# Side-chain requirements of a minibinder against a Nocardiopsis SnoaL-like protein

The binding site on this SnoaL-like protein from Nocardiopsis poses a problem of mixed chemistry. Aliphatic side chains lie among polar groups, arginines and lysines, so a binder must cover nonpolar surface without burying unpaired charges or hydrogen-bonding groups.

Target sequence: MTTTAESLHLYLTRYPKEMVSAAEDPEAVVDRYFTPDYMFLSDGVAQDRRRLLAHARAVRRKAPETDLEVQETVVEGRRVSARYTVRATINGRRMDTEIYMFGEMADDGRLSRLDQITRVLKRPTE

The starting binder, of 63 residues in three helices: MSDEEKLLEEYEKIARKMVKEFIAAGGDDDKLQEILSKYKGMNFGGFMVVTDFFEKILKEESQ

The predicted pose of the binder on its target:
């Protein structure tokens, strides 16, 4: 049995890597983390199933190096929020994106609602 | 054209605009963050795709 906090942690740390991995079909990954009727907004743009799958297929061709860091989470019942960072390195250039998300999880630990904003982080000067 | 191909074309166009802006700014890394922040609706995967195109196009322009 997985708590809501555990389900959130799995989403934040595993979903991004599973989506870019060639190990399994991206349809299976989306179905593992999202309910069939989920609603997902990123910077005000709907991320429906068709769009998520297209992104996954495109990204997999690029084979990027990625790392994830979770800074904060809050869980109250099935309502969740988080701040986390995706660190990507492509051709030696590092691009970090900070994500603030609010969501709701179904009883089975999948996301039924996700609303997030993203902020590209300035590279450290040095 | 498939959804994937359409998405890749859109992101390549965005990356070409970003490279032009970056070069016009003198290749200033501080401006790169500002340029990237103009483009919305890119989830985790979109950010990676656009960044990959950006680096490839920038290398082409720097011959």
């Amino acid at each position: 049995m997985t708590t809501t906090a555990e389900s959130l942690h799995l989403y934040l740390t595993r979903y991004p890597k599973e989506m870019v991995s060639a190990a399994e079909d991206p349809e299976a990954v989306v179905d593992r983390y999202f309910t069939p009727d989920y609603m997902f907004l990123s910077d005000g743009v709907a991320q429906d199933r068709r769009r998520l799958l297209a992104h996954a297929r495109a990204v997999r061709r690029k084979a990027p190096e990625t790392d994830l860091e979770v800074q904060e989470t809050v869980v109250e019942g099935r309502r969740v929020s988080a701040r986390y960072t995706v660190r990507a390195t492509i051709n030696g250039r590092r691009m970090d994106t900070e994500i603030y998300m609010f969501g709701e999880m179904a009883d089975d630990g999948r996301l039924s609602r996700l609303d997030q904003i993203t902020r590209v982080l300035k590279r450290p000067t040095e | 054209m498939s959804d994937e191909e359409k998405l890749l074309e859109e992101y390549e166009k965005i990356a070409r605009k970003m490279v032009k802006e970056f070069i016009a700014a003198g290749g200033d890394d501080d401006k790169l963050q500002e340029i990237l922040s103009k483009y919305k609706g890119m989830n985790f995967g979109g950010f990676m795709v656009v960044t990959d195109f950006f680096e490839k196009i920038l290398k082409e322009e720097s011959q």

Each variant is compared with the parent sequence, the best design at that point, and its changes are carried forward only where stated. All structures and effects on binding are computed, and none has been tested experimentally.

## Leu7Ala/Lys17Glu

Leu7Ala/Lys17Glu is predicted to be neutral. In helix 1, alanine keeps the leucine's contact with target His55 but no longer reaches Ala54, while position 17 has no lasting target partner with either charge. A large side chain appears dispensable at position 7.

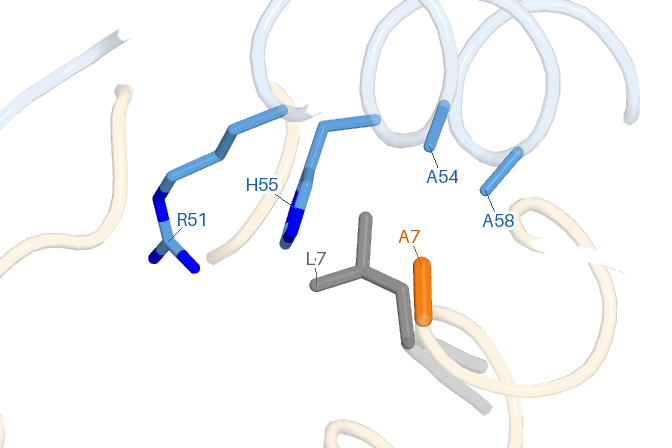
Leu7Ala beside target Ala54 and His55, with the old side chain gray, the new one orange and target residues blue. The close-ups each come from a single predicted structure, whose polar contacts are dashed; a bond that most other predictions lack is treated as absent in the text.

## Glu4Ser/Tyr39Arg/Met42Leu

Glu4Ser/Tyr39Arg/Met42Leu is predicted to be beneficial and becomes the parent sequence. In helix 1, Ser4 rests against target Ala54, whereas glutamate met Arg57 and Ala58 and formed a salt bridge with Arg61. Loop positions 39 and 42 make no steady target contact, but the binder's Gly41 backbone gains a hydrogen bond to target Asp43. The loop may sit more favorably, although no single change can be credited.

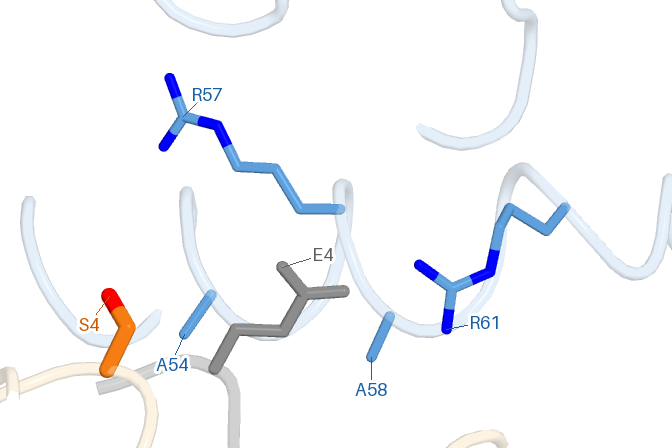
Glu4Ser near target Ala54, Arg57, Ala58 and Arg61.

## Ser37Asn/Met48Arg

The predicted effect of Ser37Asn/Met48Arg is neutral. Asn37, in helix 2, adds a hydrogen bond to the backbone of target Val120. In helix 3, Arg48 retains target Pro64 but gives up methionine's contacts with Ala88, Ile90 and Met95, and the binder shifts. A gain at one position may offset a loss at the other.

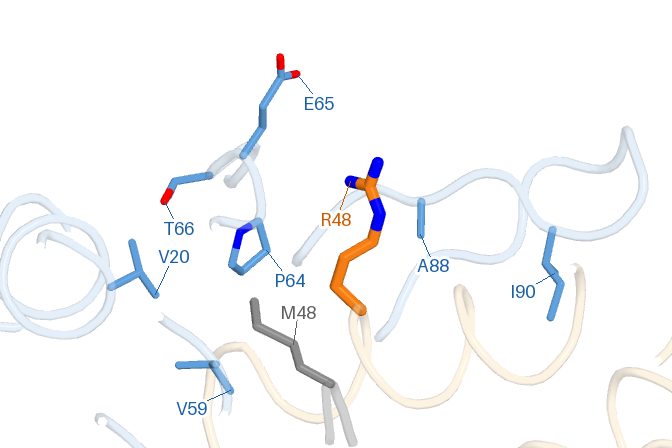
Met48Arg among target Pro64, Ala88 and Ile90.

## Leu8Asp/Lys56Phe

Leu8Asp/Lys56Phe is predicted to be strongly deleterious, and the binder cannot be placed reliably. In the parent sequence, Leu8 covers target Ala58, and Lys56 in helix 3 lies near the like charge of target Lys62. Putting a carboxylate at a nonpolar contact plausibly costs more than relieving that repulsion returns.

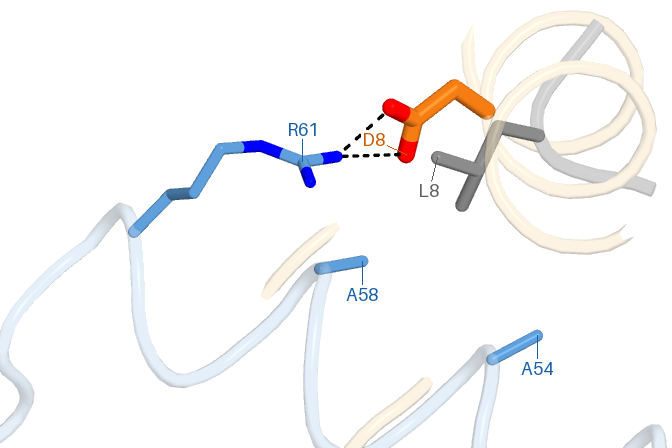
Leu8Asp with target Ala54, Ala58 and Arg61.

## Leu36Val/Asn43Gln

Together, Leu36Val/Asn43Gln is predicted to be deleterious. Val36 in helix 2 still touches target Val120, and Gln43 in the loop preserves the hydrogen bond to target Gln47 while also reaching Phe40. These contacts do not explain the decline.

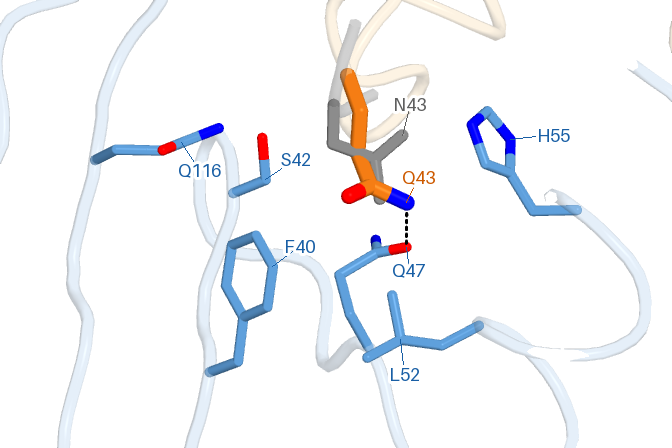
Asn43Gln near target Phe40, Ser42, Gln47 and Gln116.

## Gln33Asn/Leu36Gln/Phe47Trp

Gln33Asn/Leu36Gln/Phe47Trp is predicted to be damaging. The shorter Asn33 loses a hydrogen bond to the backbone of target Val120, and Gln36 sets a polar side chain against that valine. Trp47, in helix 3, bonds to target Thr118 but leaves Met95. The binder's loop also loses hydrogen bonds to target Asp43 and Gln47, so the cost may be distributed.

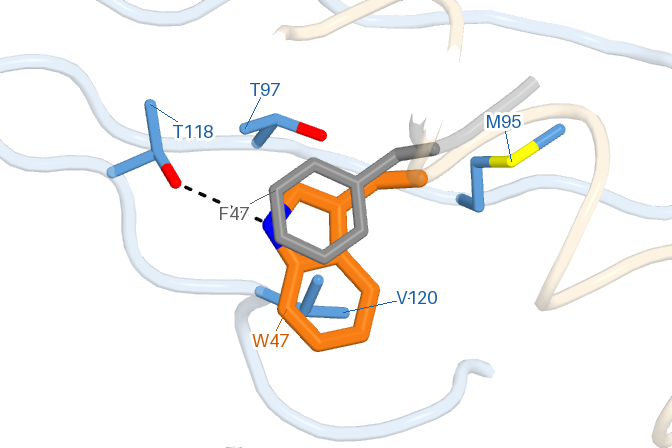
Phe47Trp beside target Met95, Thr97, Thr118 and Val120.

## Leu32Glu/Leu42Met

Leu32Glu/Leu42Met is predicted to be severely damaging, leaving no dependable model of the complex. Neither leucine steadily contacts the target, and methionine already occupied position 42 in the starting binder. The new charge at position 32 may disturb the packing of helix 2 within the binder.

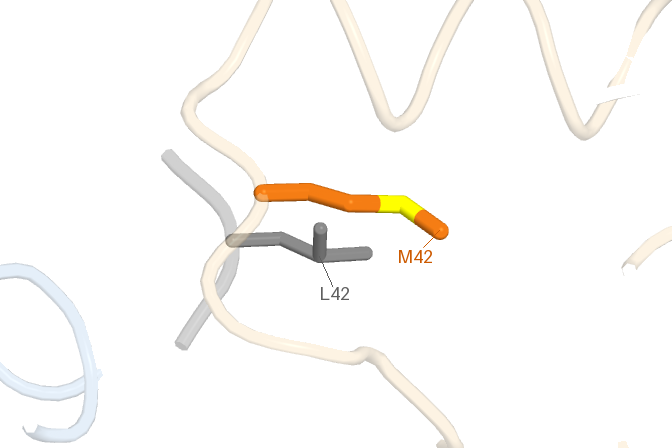
Leu42Met, with no target residue close enough to be drawn.

## Tyr11Gln/Ser37Leu/Lys59Asn

For Tyr11Gln/Ser37Leu/Lys59Asn, the prediction is strongly deleterious, and the bound arrangement is uncertain. Of the replaced residues, only Tyr11 in helix 1 consistently engages the target, through a hydrogen bond to His55. Its removal is a plausible cause, though not an isolated one.

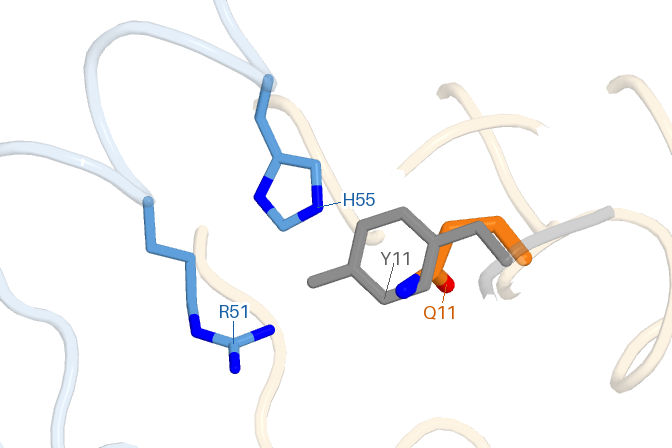
Tyr11Gln beside target Arg51 and His55.

## Asp29Trp/Ser37Arg/Glu55Asp

Asp29Trp/Ser37Arg/Glu55Asp is predicted to be highly damaging and yields no trustworthy placement. In the parent sequence, Asp29 in helix 2 only grazes target Arg123, while Glu55 in helix 3 forms a salt bridge with target Arg93. A shorter acid may reach that arginine poorly, and the other changes make helix 2 more positive near basic target residues.

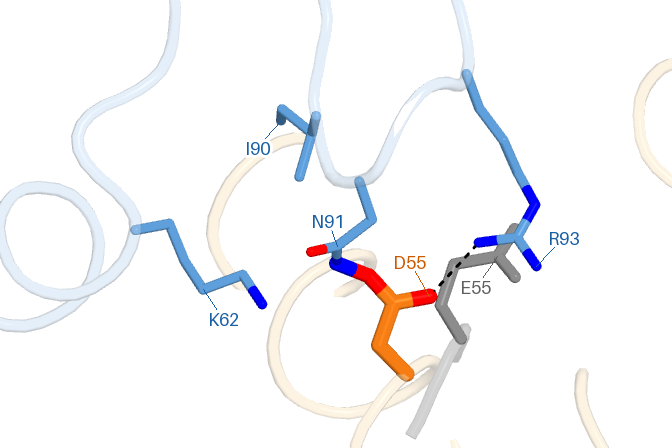
Glu55Asp near target Lys62, Ile90 and Arg93.

## Asn43His/Met48Tyr/Glu55Gln

The variant Asn43His/Met48Tyr/Glu55Gln is predicted to be deleterious. His43 exchanges a hydrogen bond to target Gln47 for one to Tyr15 and meets Phe40, Leu52 and His55. Tyr48 retains only target Pro64, and the uncharged Gln55 touches target Ile90 instead of pairing with Arg93. The new contacts apparently fail to replace the old.

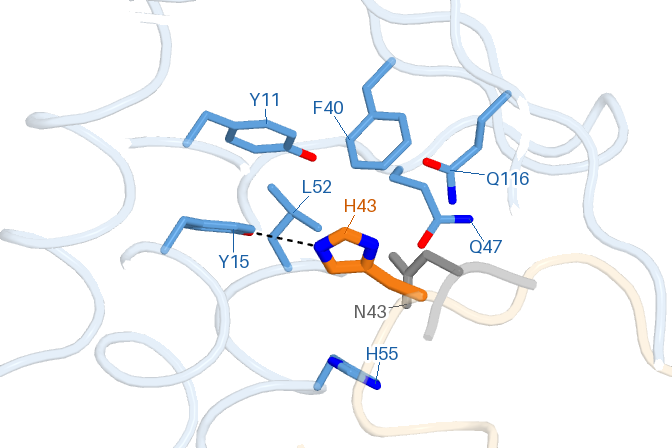
Asn43His among target Tyr15, Phe40, Gln47, Leu52 and His55.

## Gln33Ser/Ser37Asn

Gln33Ser/Ser37Asn is predicted to be advantageous, and both changes enter the parent sequence. The hydrogen bond to the backbone of target Val120 passes one helical turn, from position 33 to Asn37, which also lies against target Arg119. Ser33 touches the same valine. An amide seems better placed at position 37 to engage this strand, here with the binder's Met48 intact.

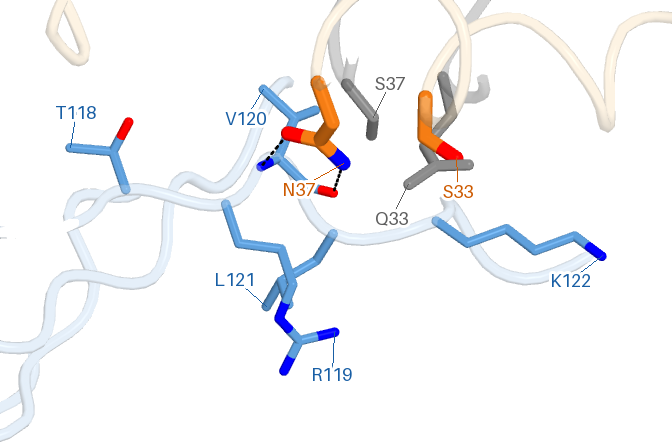
Gln33Ser/Ser37Asn along target Arg119, Val120 and Lys122.

## Leu7Ala/Asp30His

Leu7Ala/Asp30His is predicted to be beneficial and is carried forward. Ala7 again keeps target His55 and releases Ala54, while His30 in helix 2 has less contact with target Lys122 than aspartate had. Binder Tyr11, Phe44 and Met48 gain packing against target His55, Thr66 and Thr89, respectively. Since Leu7Ala was neutral alongside Lys17Glu, the benefit may reflect His30 or the altered background.

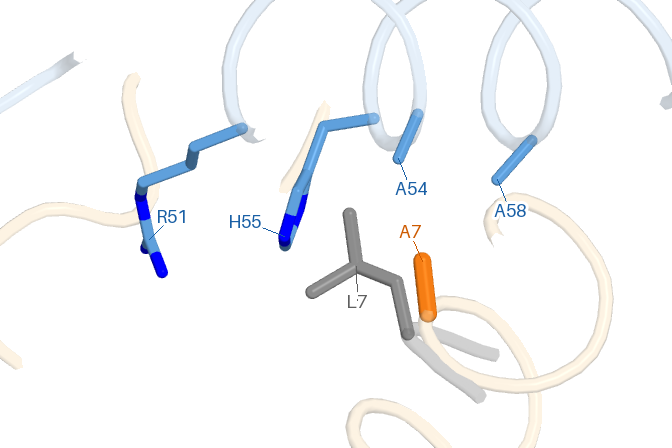
Leu7Ala near target Arg51, Ala54, His55 and Ala58.

## Glu5Asp/Met48Arg

The prediction for Glu5Asp/Met48Arg is strongly deleterious. Asp5 in helix 1 forms a salt bridge with target Arg61, which glutamate only brushed. Arg48, however, leaves target Thr89, Ile90 and Met95 for Pro64 and the Glu65 backbone, and binder Asn43 loses hydrogen bonds to target Ser42 and Gln116. These losses probably outweigh the new polar contacts.

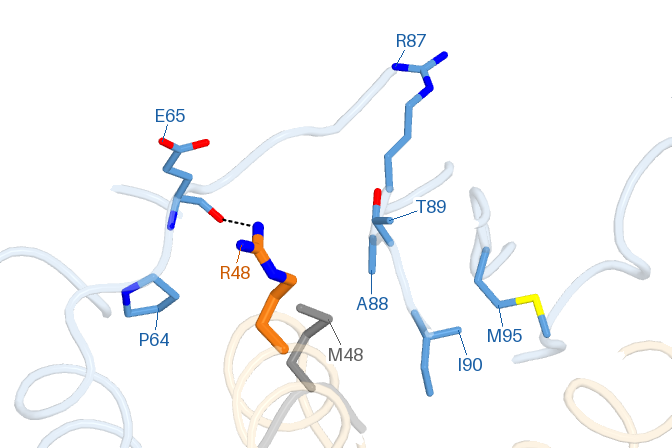
Met48Arg with target Pro64, Glu65, Ala88, Ile90 and Met95.

## Glu5Asp/Gly46Ala/Phe47Tyr

Glu5Asp/Gly46Ala/Phe47Tyr is predicted to be damaging. Asp5 again pairs with target Arg61, and position 46 remains at the margin of target Val59. Tyr47 hydrogen-bonds to target Thr118 but leaves Thr97, while binder Asn43 loses its bonds to target Ser42, Gln47 and Gln116. Added bulk in helix 3 may displace the adjoining loop.

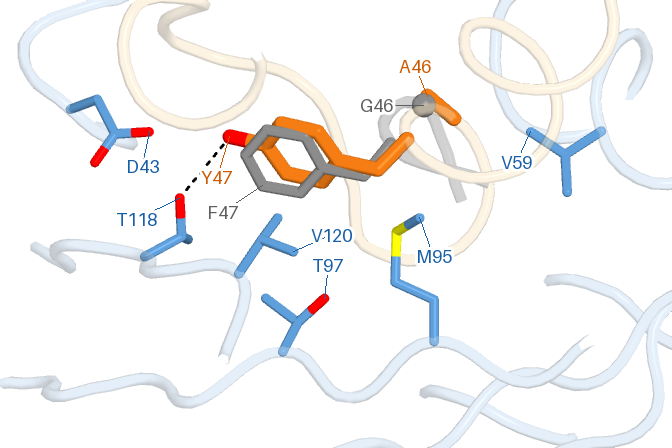
Gly46Ala/Phe47Tyr near target Val59, Thr97, Thr118 and Val120.

## Phe47Tyr/Met48Arg/Lys59Ala

Phe47Tyr/Met48Arg/Lys59Ala is predicted to be severely deleterious. Tyr47 and Arg48 form hydrogen bonds to target Thr118 and Thr66, respectively, and position 59 stays without a steady partner. Binder Phe44 loses contact with target Val20 and Thr66, suggesting that the polar replacements unsettle nearby nonpolar packing.

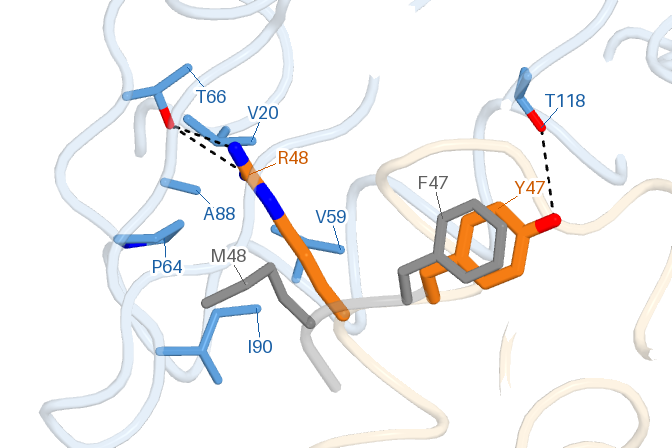
Phe47Tyr/Met48Arg among target Val20, Thr66, Ala88 and Thr118.

## Ala7Leu/Leu8Tyr/Leu36Arg

In combination, Ala7Leu/Leu8Tyr/Leu36Arg is predicted to be highly damaging. Leu7 regains target Ala54, and Tyr8 adds a hydrogen bond to the backbone of target Ala58. Arg36 loses target Met95 and approaches the positive Arg123, while binder Gly41 loses its bond to target Arg51. Repulsion is a reasonable explanation, although the bulkier helix 1 may contribute.

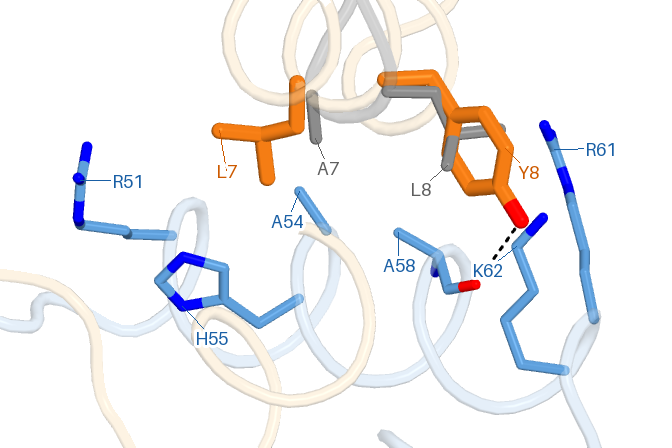
Ala7Leu/Leu8Tyr along target Ala54, His55, Ala58, Arg61 and Lys62.

## Phe47Tyr/Met48Arg

Phe47Tyr/Met48Arg is predicted to be strongly deleterious even with the binder's Lys59 retained. Tyr47 bonds to target Thr118, and Arg48 bonds to target Thr66 and the Pro64 backbone while leaving Thr89 and Met95. Binder Asn43 loses its hydrogen-bond network, so the new bonds seem to come at the expense of existing ones.

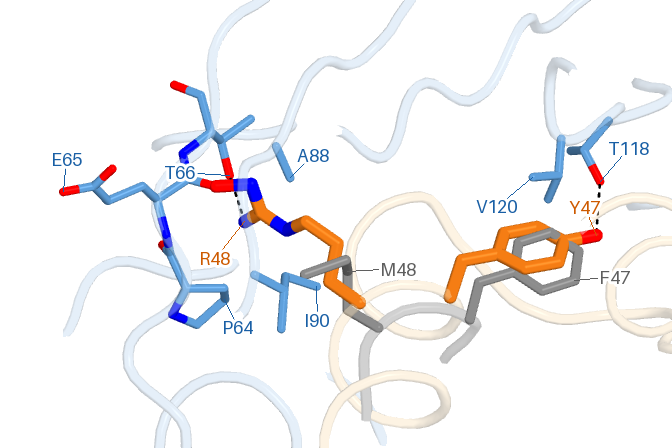
Phe47Tyr/Met48Arg beside target Pro64, Thr66, Thr118 and Val120.

## Lys17Glu/Met48Arg

Lys17Glu/Met48Arg is predicted to be severely damaging. Arg48 touches only target Pro64, abandoning Ala88, Thr89, Ile90 and Met95, and binder Gly41 loses its bonds to target Asp43 and Arg51. Because Lys17Glu makes no steady contact and appeared in a neutral variant, the arginine is the likelier cause.

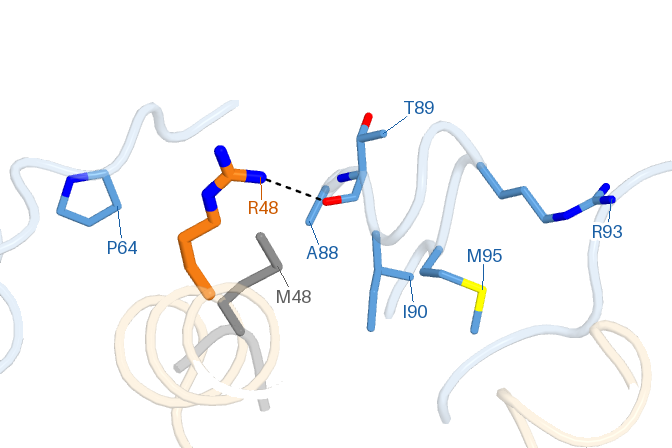
Met48Arg near target Pro64, Ala88, Thr89, Ile90 and Met95.

## His30Asp/Asn37Ser

The double reversion His30Asp/Asn37Ser is predicted to be strongly deleterious. Either residue at position 30 only skims target Lys122. Ser37 keeps the hydrogen bond to target Val120 but lacks asparagine's packing against it and Arg119, and binder Gly41 loses its bond to target Asp43. The hydrogen bond alone may be insufficient, though the two changes are not separated.

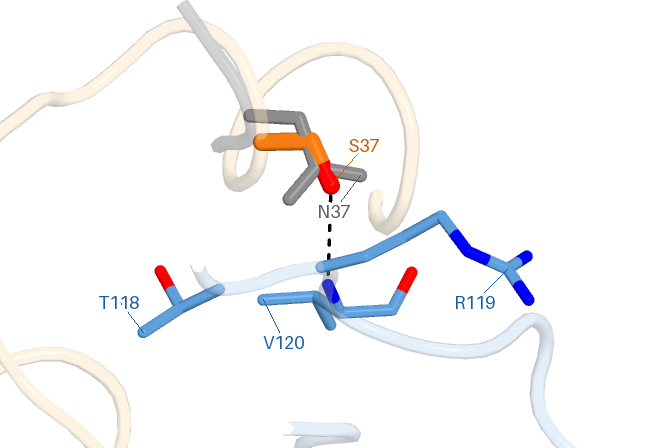
Asn37Ser beside target Thr118, Arg119 and Val120.

## The resulting design and the preferences of the site

The best design overall is the variant that introduces Leu7Ala/Asp30His: MSDSEKALEEYEKIARKMVKEFIAAGGDDHKLSEILNKRKGLNFGGFMVVTDFFEKILKEESQ

It carries Glu4Ser/Leu7Ala/Asp30His/Gln33Ser/Ser37Asn/Tyr39Arg/Met42Leu, is predicted to be far better than the starting binder, and has a confidently modeled interface.

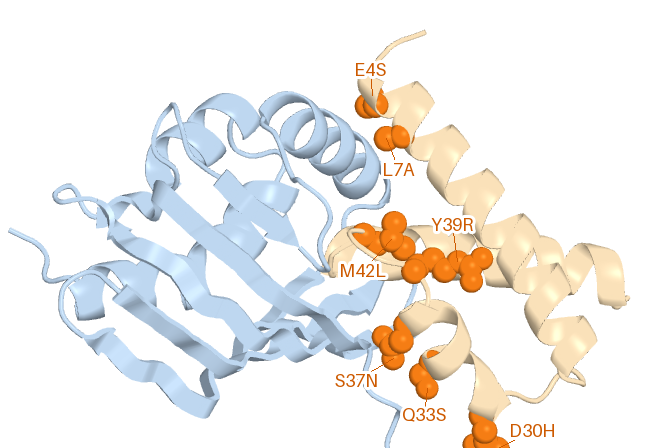
The whole final complex, with the target pale blue, the binder pale orange and side chains that differ from the start as orange spheres.

The predictions favor a nonpolar center on helix 3, with Phe44 against target Pro16, Val20 and Val86, Phe47 against target Thr97 and Val120, and Met48 against target Ala88, Ile90 and Met95. Leucines at binder positions 8 and 36 extend this cover to target Ala58 and Val120, while small side chains suffice at positions 4 and 7.

Around that center, they favor polar groups of suitable reach: Asn37 at the backbone of target Val120, Asn43 among target Ser42, Gln47 and Gln116, the Gly41 backbone at target Asp43, Gln47 and Arg51, and Tyr11 at target His55. Binder Asp3, Asp52 and Glu55 pair with target Arg50, Lys62 and Arg93, respectively. Positions 3, 41, 44 and 52 are never varied, so their roles rest on modeled contacts alone.

With the caution that changes are always tested in combination, the predictions disfavor arginine at binder position 48, tyrosine or tryptophan at 47, larger residues at 43, and charge in place of the leucines at 8, 32 and 36. An added hydrogen bond or salt bridge is not expected to help when it costs nonpolar packing or the loop's existing bonds.